# Designing a Minibinder Against a MarR Family Transcriptional Regulator

The target is a MarR family transcriptional regulator from Bacteroidota.

Target sequence: MKLEEEIRQKTFKDPFIKAVININFTSVWLNARQNQVIKPYGISIQQFNILRILKGQYPNTAPLKLLTERMIDKMSNTSRLVEKLRTKNLVERHICPDNRRQVDIIITEKGLELVNEVSDVLDRLFAEINKLSDDEAEELNRLLDKIRS

Starting minibinder sequence: QNVNDDLDMTPDEFMRRFLELMRDFLDDDDDDDDNSDDLEEQALRYITNFLTMFSYVDFDDDDDDGGGSAFRRAYRAFKKMMAKLREKIAKRQ

Predicted structure:
Amino acid sequence: MKLEEEIRQKTFKDPFIKAVININFTSVWLNARQNQVIKPYGISIQQFNILRILKGQYPNTAPLKLLTERMIDKMSNTSRLVEKLRTKNLVERHICPDNRRQVDIIITEKGLELVNEVSDVLDRLFAEINKLSDDEAEELNRLLDKIRS
Amino acid sequence: QNVNDDLDMTPDEFMRRFLELMRDFLDDDDDDDDNSDDLEEQALRYITNFLTMFSYVDFDDDDDDGGGSAFRRAYRAFKKMMAKLREKIAKRQ
């Protein structure tokens, strides 16, 4: 079988459409790499994102509603993700005394240590995959911002 | 392998590389990993969003042979993968 002929490609007629697809592909590629390096720490990238939001609120609690609003994927079951983190002693749940339907979440000391460790691993990953000069990265940012202007 | 060819991504190459990416993402799952459900849900969202992006792609019409193209084969593989993921997620509900 001629694999190269099997993947012999059609060209894009519109370079902007190629860029849109490329942005999506690159985002997924980055997320997959992040999940790979996070896996040994026993959490998913979605759980790490919750811990990061809670670290930003520390020493204050955050209501579950805030976590749901700030998650990139709003279809994620944030309550299930929080329960996984609670079971691992990375967060605590407190039922609000004034409203039993409101659950307040706070990151634990163990959770703070883990989020800092994983952040360091991710910093190293980003340094390893960075193939752009500062000028190239600045231009990429400008162009991405222009799309949304 | 020509390293410079990595900079010229075509529709077929995007599909092929995304399929490999998703296969690696799901195959790297440890059977004892209690977070595999999170990864499966994330993969389903990735595939859905990626295939939706291709609904806007204007391909060269002279390749209308259909059934044999690498693009169509990758697309079918994604549809099978999505169906399996949806079934697994539904069973957990």
């Amino acid at each position: 079988m001629k694999l190269e002929e099997e993947i012999r490609q059609k060209t894009f007629k519109d370079p902007f459409i190629k860029a849109v697809i490329n942005i999506n592909f690159t985002s997924v590629w980055l997320n997959a790499r992040q999940n790979q390096v996070i896996k040994p720490y026993g959490i998913s990238i979605q759980q790490f994102n919750i811990l990061r939001i809670l670290k930003g609120q520390y020493p204050n609690t955050a209501p579950l509603k805030l976590l749901t609003e700030r998650m990139i994927d709003k279809m994620s079951n944030t309550s299930r993700l929080v329960e996984k983190l609670r079971t691992k002693n990375l967060v605590e749940r407190h039922i609000c005394p004034d409203n039993r339907r409101q659950v307040d979440i706070i990151i634990t000391e163990k959770g703070l240590e883990l989020v800092n460790e994983v952040s360091d691993v991710l910093d190293r990953l980003f340094a390893e995959i960075n193939k752009l000069s500062d000028d190239e990265a600045e231009e990429l940012n400008r162009l991405l911002d222009k799309i949304r202007s | 392998q020509n390293v410079n060819d990595d900079l010229d991504m075509t529709p077929d190459e995007f599909m092929r590389r995304f399929l490999e990416l998703m296969r690696d993402f799901l195959d790297d799952d440890d059977d004892d990993d209690d977070n595999s459900d999170d990864l499966e849900e994330q993969a389903l969202r990735y595939i859905t969003n990626f295939l939706t992006m291709f609904s806007y792609v204007d391909f060269d019409d002279d390749d209308d042979d259909g059934g044999g193209s690498a693009f169509r084969r990758a697309y079918r593989a994604f549809k099978k993968m999505m169906a399996k993921l949806r079934e697994k997620i539904a069973k957990r509900q």

Every structure and every outcome described here is a model's prediction, not a laboratory measurement.

## Trial 1: E41->I + F50->Y

Both substitutions fall in the binder's helix 2. Together they are predicted to be strongly deleterious, and the running best stays as it was. Before the change, binder E41 forms a salt bridge with target R80, while binder F50 rests against target I21 and F25. The variant has no trustworthy modelled pose, so its new contacts can't be read. A likely factor is that isoleucine has no charge to offer R80, but the pair leaves the role of F50->Y open.

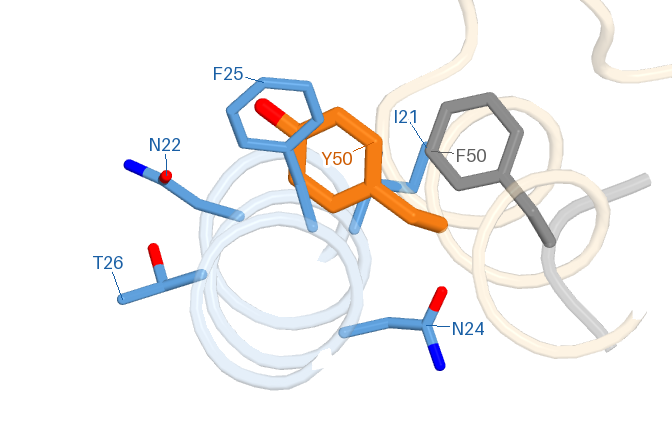
Close-up of F50->Y laid onto the earlier design's pose, with the old side chain in gray, the new one in orange and target residues I21, N22, N24, F25 and T26 in blue. The close-ups each come from a single predicted structure, whose polar contacts are dashed; the text counts only contacts that most of the models share.

## Trial 2: D12->A + D63->P

D12 sits in helix 1 of the binder and D63 in a loop. The pair is predicted to be neutral, so neither substitution is carried forward. D12 starts with only a marginal contact to target R8, and alanine makes no steady one. D63 gives up a salt bridge with target K10. Elsewhere, binder F14 gains contact with target K18 and binder D28 with target K39, while binder L39 loses target N35. These gains may offset the lost salt bridge.

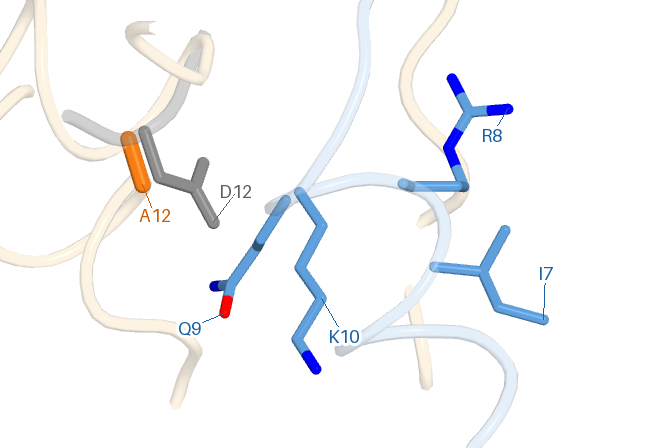
Close-up of D12->A beside target residues I7, R8, Q9 and K10.

## Trial 3: P11->D + L21->I

Here both substitutions are in helix 1. The combination is computed to be highly unfavorable, and the running best is retained. P11 touches target K10, T11 and F12; D11 keeps F12 and adds a salt bridge with target R8. L21 spans target V28, W29 and A32, whereas I21 reaches F25, V28 and W29. The whole pose shifts, and binder D8 loses its salt bridge with target K18. The new charge pair apparently doesn't make up for the disturbed contacts, though the trial can't say which substitution does the harm.

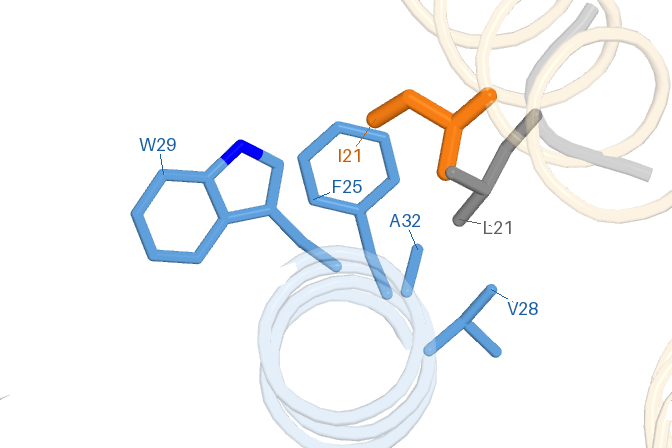
Close-up of L21->I beside target residues F25, V28, W29 and A32.

## Trial 4: T10->N + M53->L + D65->A

T10 and D65 are loop residues, and M53 is in helix 2. This set is predicted to be beneficial, so all three substitutions enter the running best. N10 replaces simple contact with target Q9 by a hydrogen bond, as its polar amide allows. L53 touches the same target residues as M53 did: V20, I21 and N24. Position 65 has no steady target contact before or after. Binder D12 also gains a hydrogen bond to the backbone of target K10, and binder D60 one to target T11. The gain belongs to the set, since no substitution is tested alone.

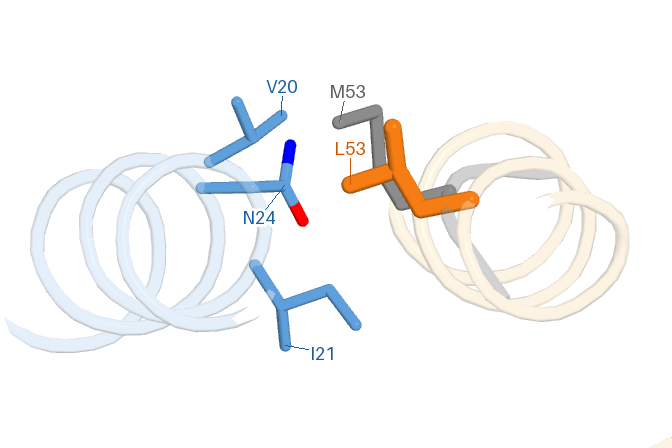
Close-up of M53->L beside target residues V20, I21 and N24.

## Trial 5: F59->P + D60->P + G67->P

Three loop positions receive proline. The result is predicted to be strongly deleterious, and the running best doesn't change. F59 had touched target K10 and used its backbone to hydrogen-bond target K13. D60 had paired with target T11 through both backbone and side chain. Both prolines lose steady target contact, while position 67 stays marginal. The pose moves too, and binder D12 loses its bond to the backbone of K10. Proline's rigid ring, which also removes the backbone N-H, probably suits this loop poorly.

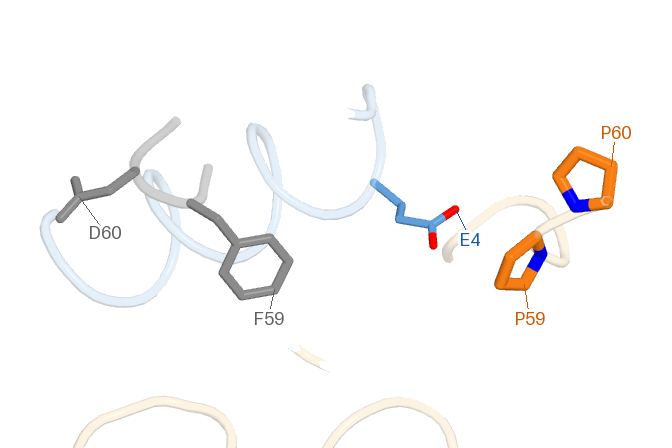
Close-up of D60->P and F59->P, with the old binder laid onto the new pose and target residue E4 drawn.

## Trial 6: Y46->R + F59->D

Y46 lies in helix 2 and F59 in a loop. The two together are computed to be highly unfavorable, leaving the running best in place. Y46 rests against target V28 and hydrogen-bonds target N31; F59 touches target K10 and bonds K13 through its backbone. No reliable pose emerges for the variant. Placing a charged arginine against hydrophobic V28 is a plausible problem, but the contribution of F59->D is not separated.

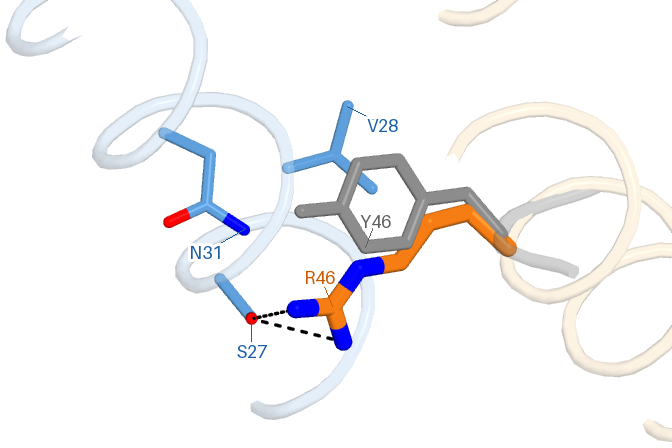
Close-up of Y46->R beside target residues S27, V28 and N31.

## Trial 7: R16->E + L39->Y

R16 is in helix 1, L39 in helix 2. The pair is predicted to be neutral and is not carried forward. Position 16 has no steady target contact with either side chain. At position 39, leucine only grazes target N35, while the larger tyrosine reaches N35, K39 and S44. Binder D38 also gains contact with S44. The added contacts bring no predicted improvement, a reminder that more touching is not always better binding, and the contacts don't show why.

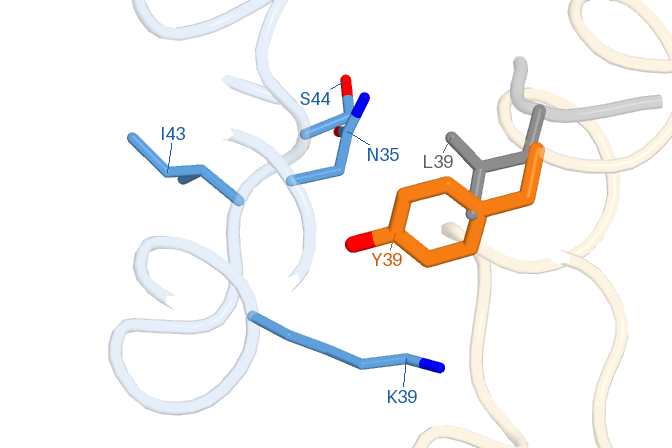
Close-up of L39->Y beside target residues N35, K39, I43 and S44.

## Trial 8: P11->M + R92->T

P11 opens helix 1, and R92 sits in helix 3. This combination is predicted to be strongly deleterious, so the running best holds. Position 92 makes no steady target contact before or after. M11 keeps target K10 and F12 but loses T11. Binder D12 drops its hydrogen bond to the backbone of K10, and binder F25 leaves target N35. Losing proline's rigidity may loosen this end of the interface, although the listed contacts seem too modest to explain so large a drop.

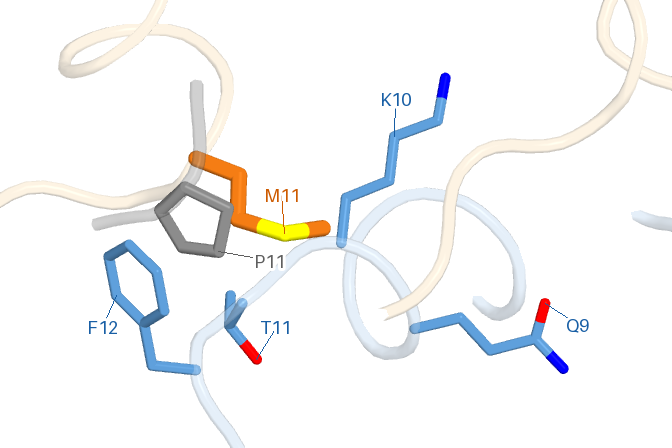
Close-up of P11->M beside target residues Q9, K10, T11 and F12.

## Trial 9: L21->A + D37->N + R92->D

These substitutions touch helices 1, 2 and 3 in turn. Their joint effect is computed to be highly unfavorable; none is kept. L21 covers target V28, W29 and A32, and D37 forms salt bridges with target R80 and K84, while R92 has no steady target contact. The variant's pose can't be trusted. Alanine is too small to fill leucine's place and asparagine carries no charge, so either could contribute, but the trial doesn't divide the blame.

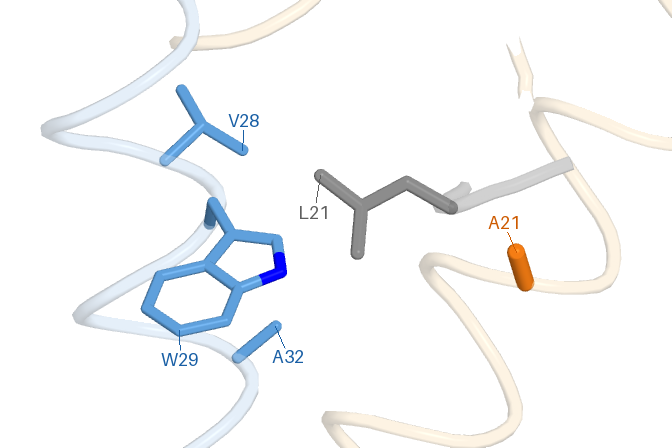
Close-up of L21->A laid onto the earlier design's pose, beside target residues V28, W29 and A32.

## Trial 10: L53->M + Y56->N + D64->F

Two helix 2 residues and one loop residue change. The set is predicted to be strongly deleterious, and the running best survives intact. L53 touches target V20, I21 and N24; Y56 and D64 have only slight contact with target I17 and K10. The model offers no dependable pose for the variant. The starting design already carried M53 with a readable interface, so that reversion alone seems an unlikely cause. The contacts don't settle what is.

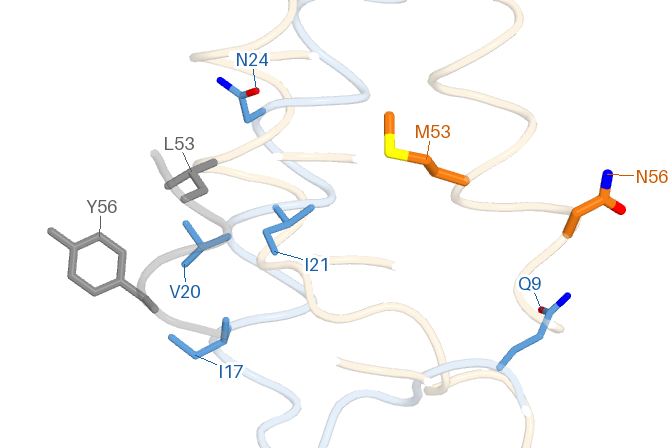
Close-up of L53->M and Y56->N laid onto the earlier design's pose, beside target residues Q9, I17, V20, I21 and N24.

## Trial 11: D12->A + F14->W + L39->V

D12 and F14 are in helix 1, and L39 is in helix 2. Together they are predicted to be deleterious, so the running best remains. A12 loses the hydrogen bond to the backbone of target K10. W14 still touches target F12, I21, N22 and F25, but no longer K18. V39 gives up a slight contact with N35. Nearby, binder P11 loses target T11 and binder V57 loses F12. The bulkier tryptophan may fit less neatly, though three simultaneous changes keep this uncertain.

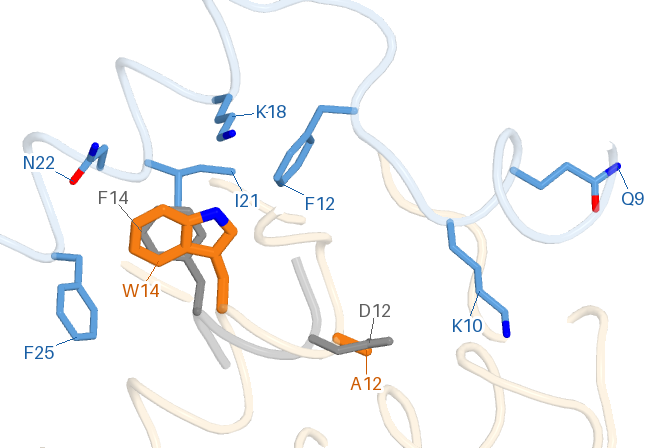
Close-up of F14->W and D12->A beside target residues Q9, K10, F12, K18, I21, N22 and F25.

## Trial 12: D12->A + E41->D + F50->L

One helix 1 position and two helix 2 positions change. The outcome is computed to be highly unfavorable, with nothing carried forward. D41 keeps the salt bridge with target R80, since it keeps the negative charge. A12 again loses the bond to K10's backbone. L50 no longer rests against target I21 and F25, keeping only slight contact with N24. Loss of the aromatic ring at position 50 is a reasonable suspect, but not an isolated one.

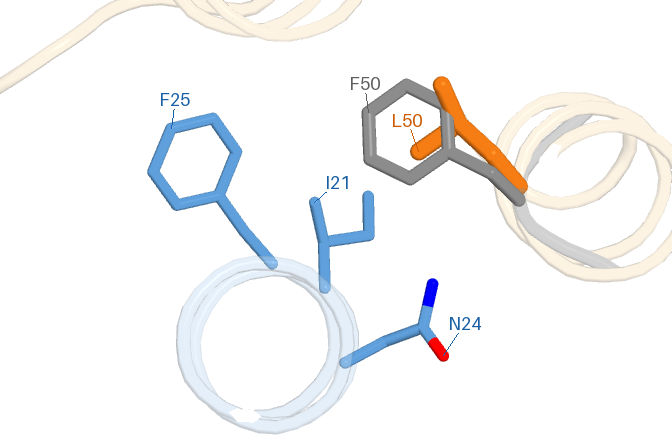
Close-up of F50->L beside target residues I21, N24 and F25.

## Trial 13: R17->Q + D62->N

R17 belongs to helix 1 and D62 to a loop. Substituting both is predicted to be neutral, and the running best is unchanged. R17 and Q17 both rest against target F25, while position 62 goes from slight contact with target R8 to no steady contact. The contact with F25 evidently doesn't require arginine's charge, which fits the flat outcome.

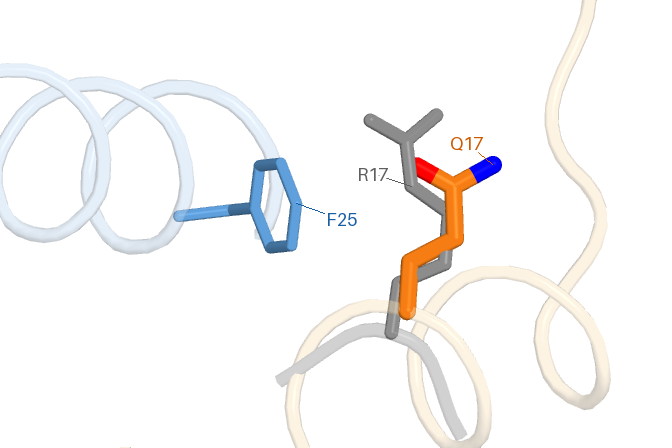
Close-up of R17->Q beside target residue F25.

## Trial 14: D29->E + R45->T

D29 is a loop residue and R45 a helix 2 residue. The pair is predicted to be strongly deleterious, so both are left out. D29 has slight contact with target K39. R45 touches target D73 and M75 and forms a salt bridge with D73. No reliable pose is available for the variant. Threonine is short and uncharged, so it can't replace that salt bridge, a likely but unisolated reason for the result.

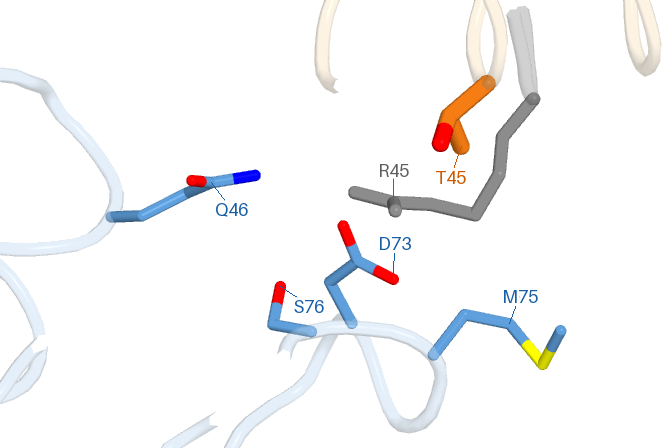
Close-up of R45->T laid onto the earlier design's pose, beside target residues Q46, D73, M75 and S76.

## Trial 15: D38->E + F59->L

D38 is in helix 2 and F59 in a loop. The pair is predicted to be beneficial, and both substitutions join the running best. E38 keeps the negative charge, along with hydrogen bonds to target S44 and Q47, contact with L81 and the salt bridge with K84. L59 loses F59's contacts with K10 and K13, while binder D60 gains a backbone hydrogen bond to K10. Other contacts disappear, including binder D12's bond to K10's backbone. On balance, the contacts don't explain the improvement.

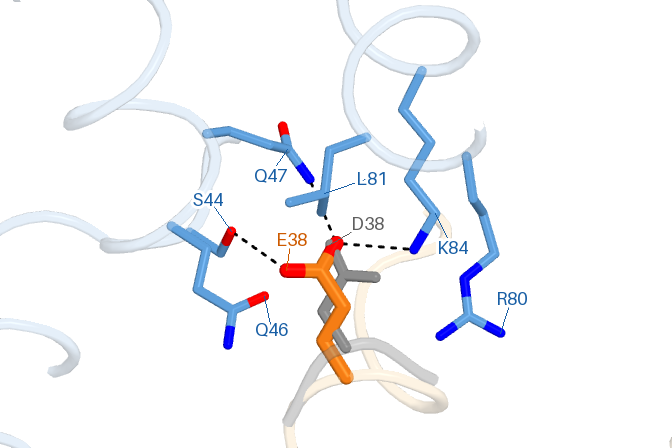
Close-up of D38->E beside target residues S44, Q46, Q47, R80, L81 and K84.

## Trial 16: D31->A + V57->Y + D60->V

All three positions are in loops. The set is predicted to be neutral and isn't adopted. D31 has no steady target contact to lose. V57 rests against target F12, but Y57 only brushes I17. V60 lacks D60's backbone hydrogen bond to target K10, and binder D58 loses its salt bridge with target K13. Given the flat outcome, these loop contacts may count for little in the prediction, or hidden gains may offset them.

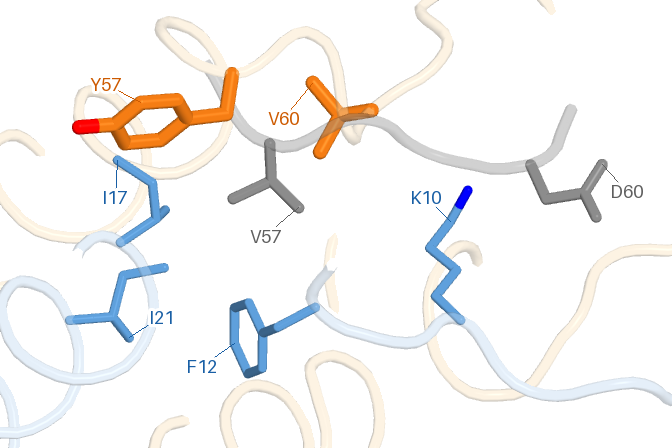
Close-up of V57->Y and D60->V beside target residues K10, F12, I17 and I21.

## Trial 17: F18->Y + E41->S

F18 is in helix 1 and E41 in helix 2. This pair is computed to be highly unfavorable, and the running best stands. F18 rests against target F25 and V28, and E41 forms a salt bridge with target R80. The variant has no trustworthy pose. Serine can't supply the lost charge, and tyrosine brings a polar hydroxyl to a hydrophobic contact; either may matter.

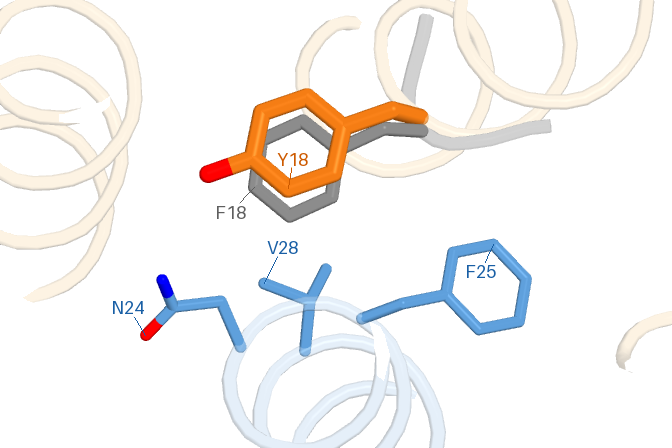
Close-up of F18->Y beside target residues N24, F25 and V28.

## The Final Design

The overall best is the design reached in trial 15. It carries T10->N, M53->L, D65->A, D38->E and F59->L, and is predicted to be better than the start.

Final minibinder sequence: QNVNDDLDMNPDEFMRRFLELMRDFLDDDDDDDDNSDELEEQALRYITNFLTLFSYVDLDDDDDAGGGSAFRRAYRAFKKMMAKLREKIAKRQ

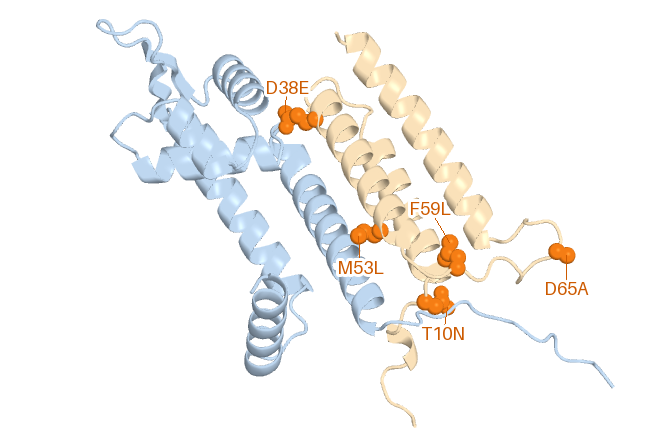
The whole final complex, with the target in pale blue, the binder in pale orange and the side chains that differ from the start as orange spheres.

## What This Target Wants From a Binder

The predictions favor a hydrophobic face on binder helices 1 and 2, set against target I21, F25, V28 and their neighbors. F14, F18, L21, Y46, L53 and F54 carry it in the final model. Large nonpolar or aromatic side chains suit these positions. L53 arrived within a beneficial set, while every set that altered F14, F18, L21, Y46 or F50 is predicted to be worse, though always with partners.

Around that face, the predictions favor acidic side chains opposite the target's basic residues: D8 with K18, D37 and E38 with K84, and E41 with R80. Charge seems to matter more than exact length: glutamate is accepted at 38, and aspartate keeps the salt bridge at 41, although in a poorly predicted set. R45, facing target D73, calls for the opposite charge.

P11 is best left alone, since both sets replacing it are predicted to be far worse. Avoid adding prolines across positions 59, 60 and 67, and avoid removing charge or hydrophobic bulk from the helices. Positions 16, 17 and 39 look more forgiving, as do some loop sites, but L39->V appeared in a deleterious set. Because most substitutions came in groups, these are leanings to test one at a time.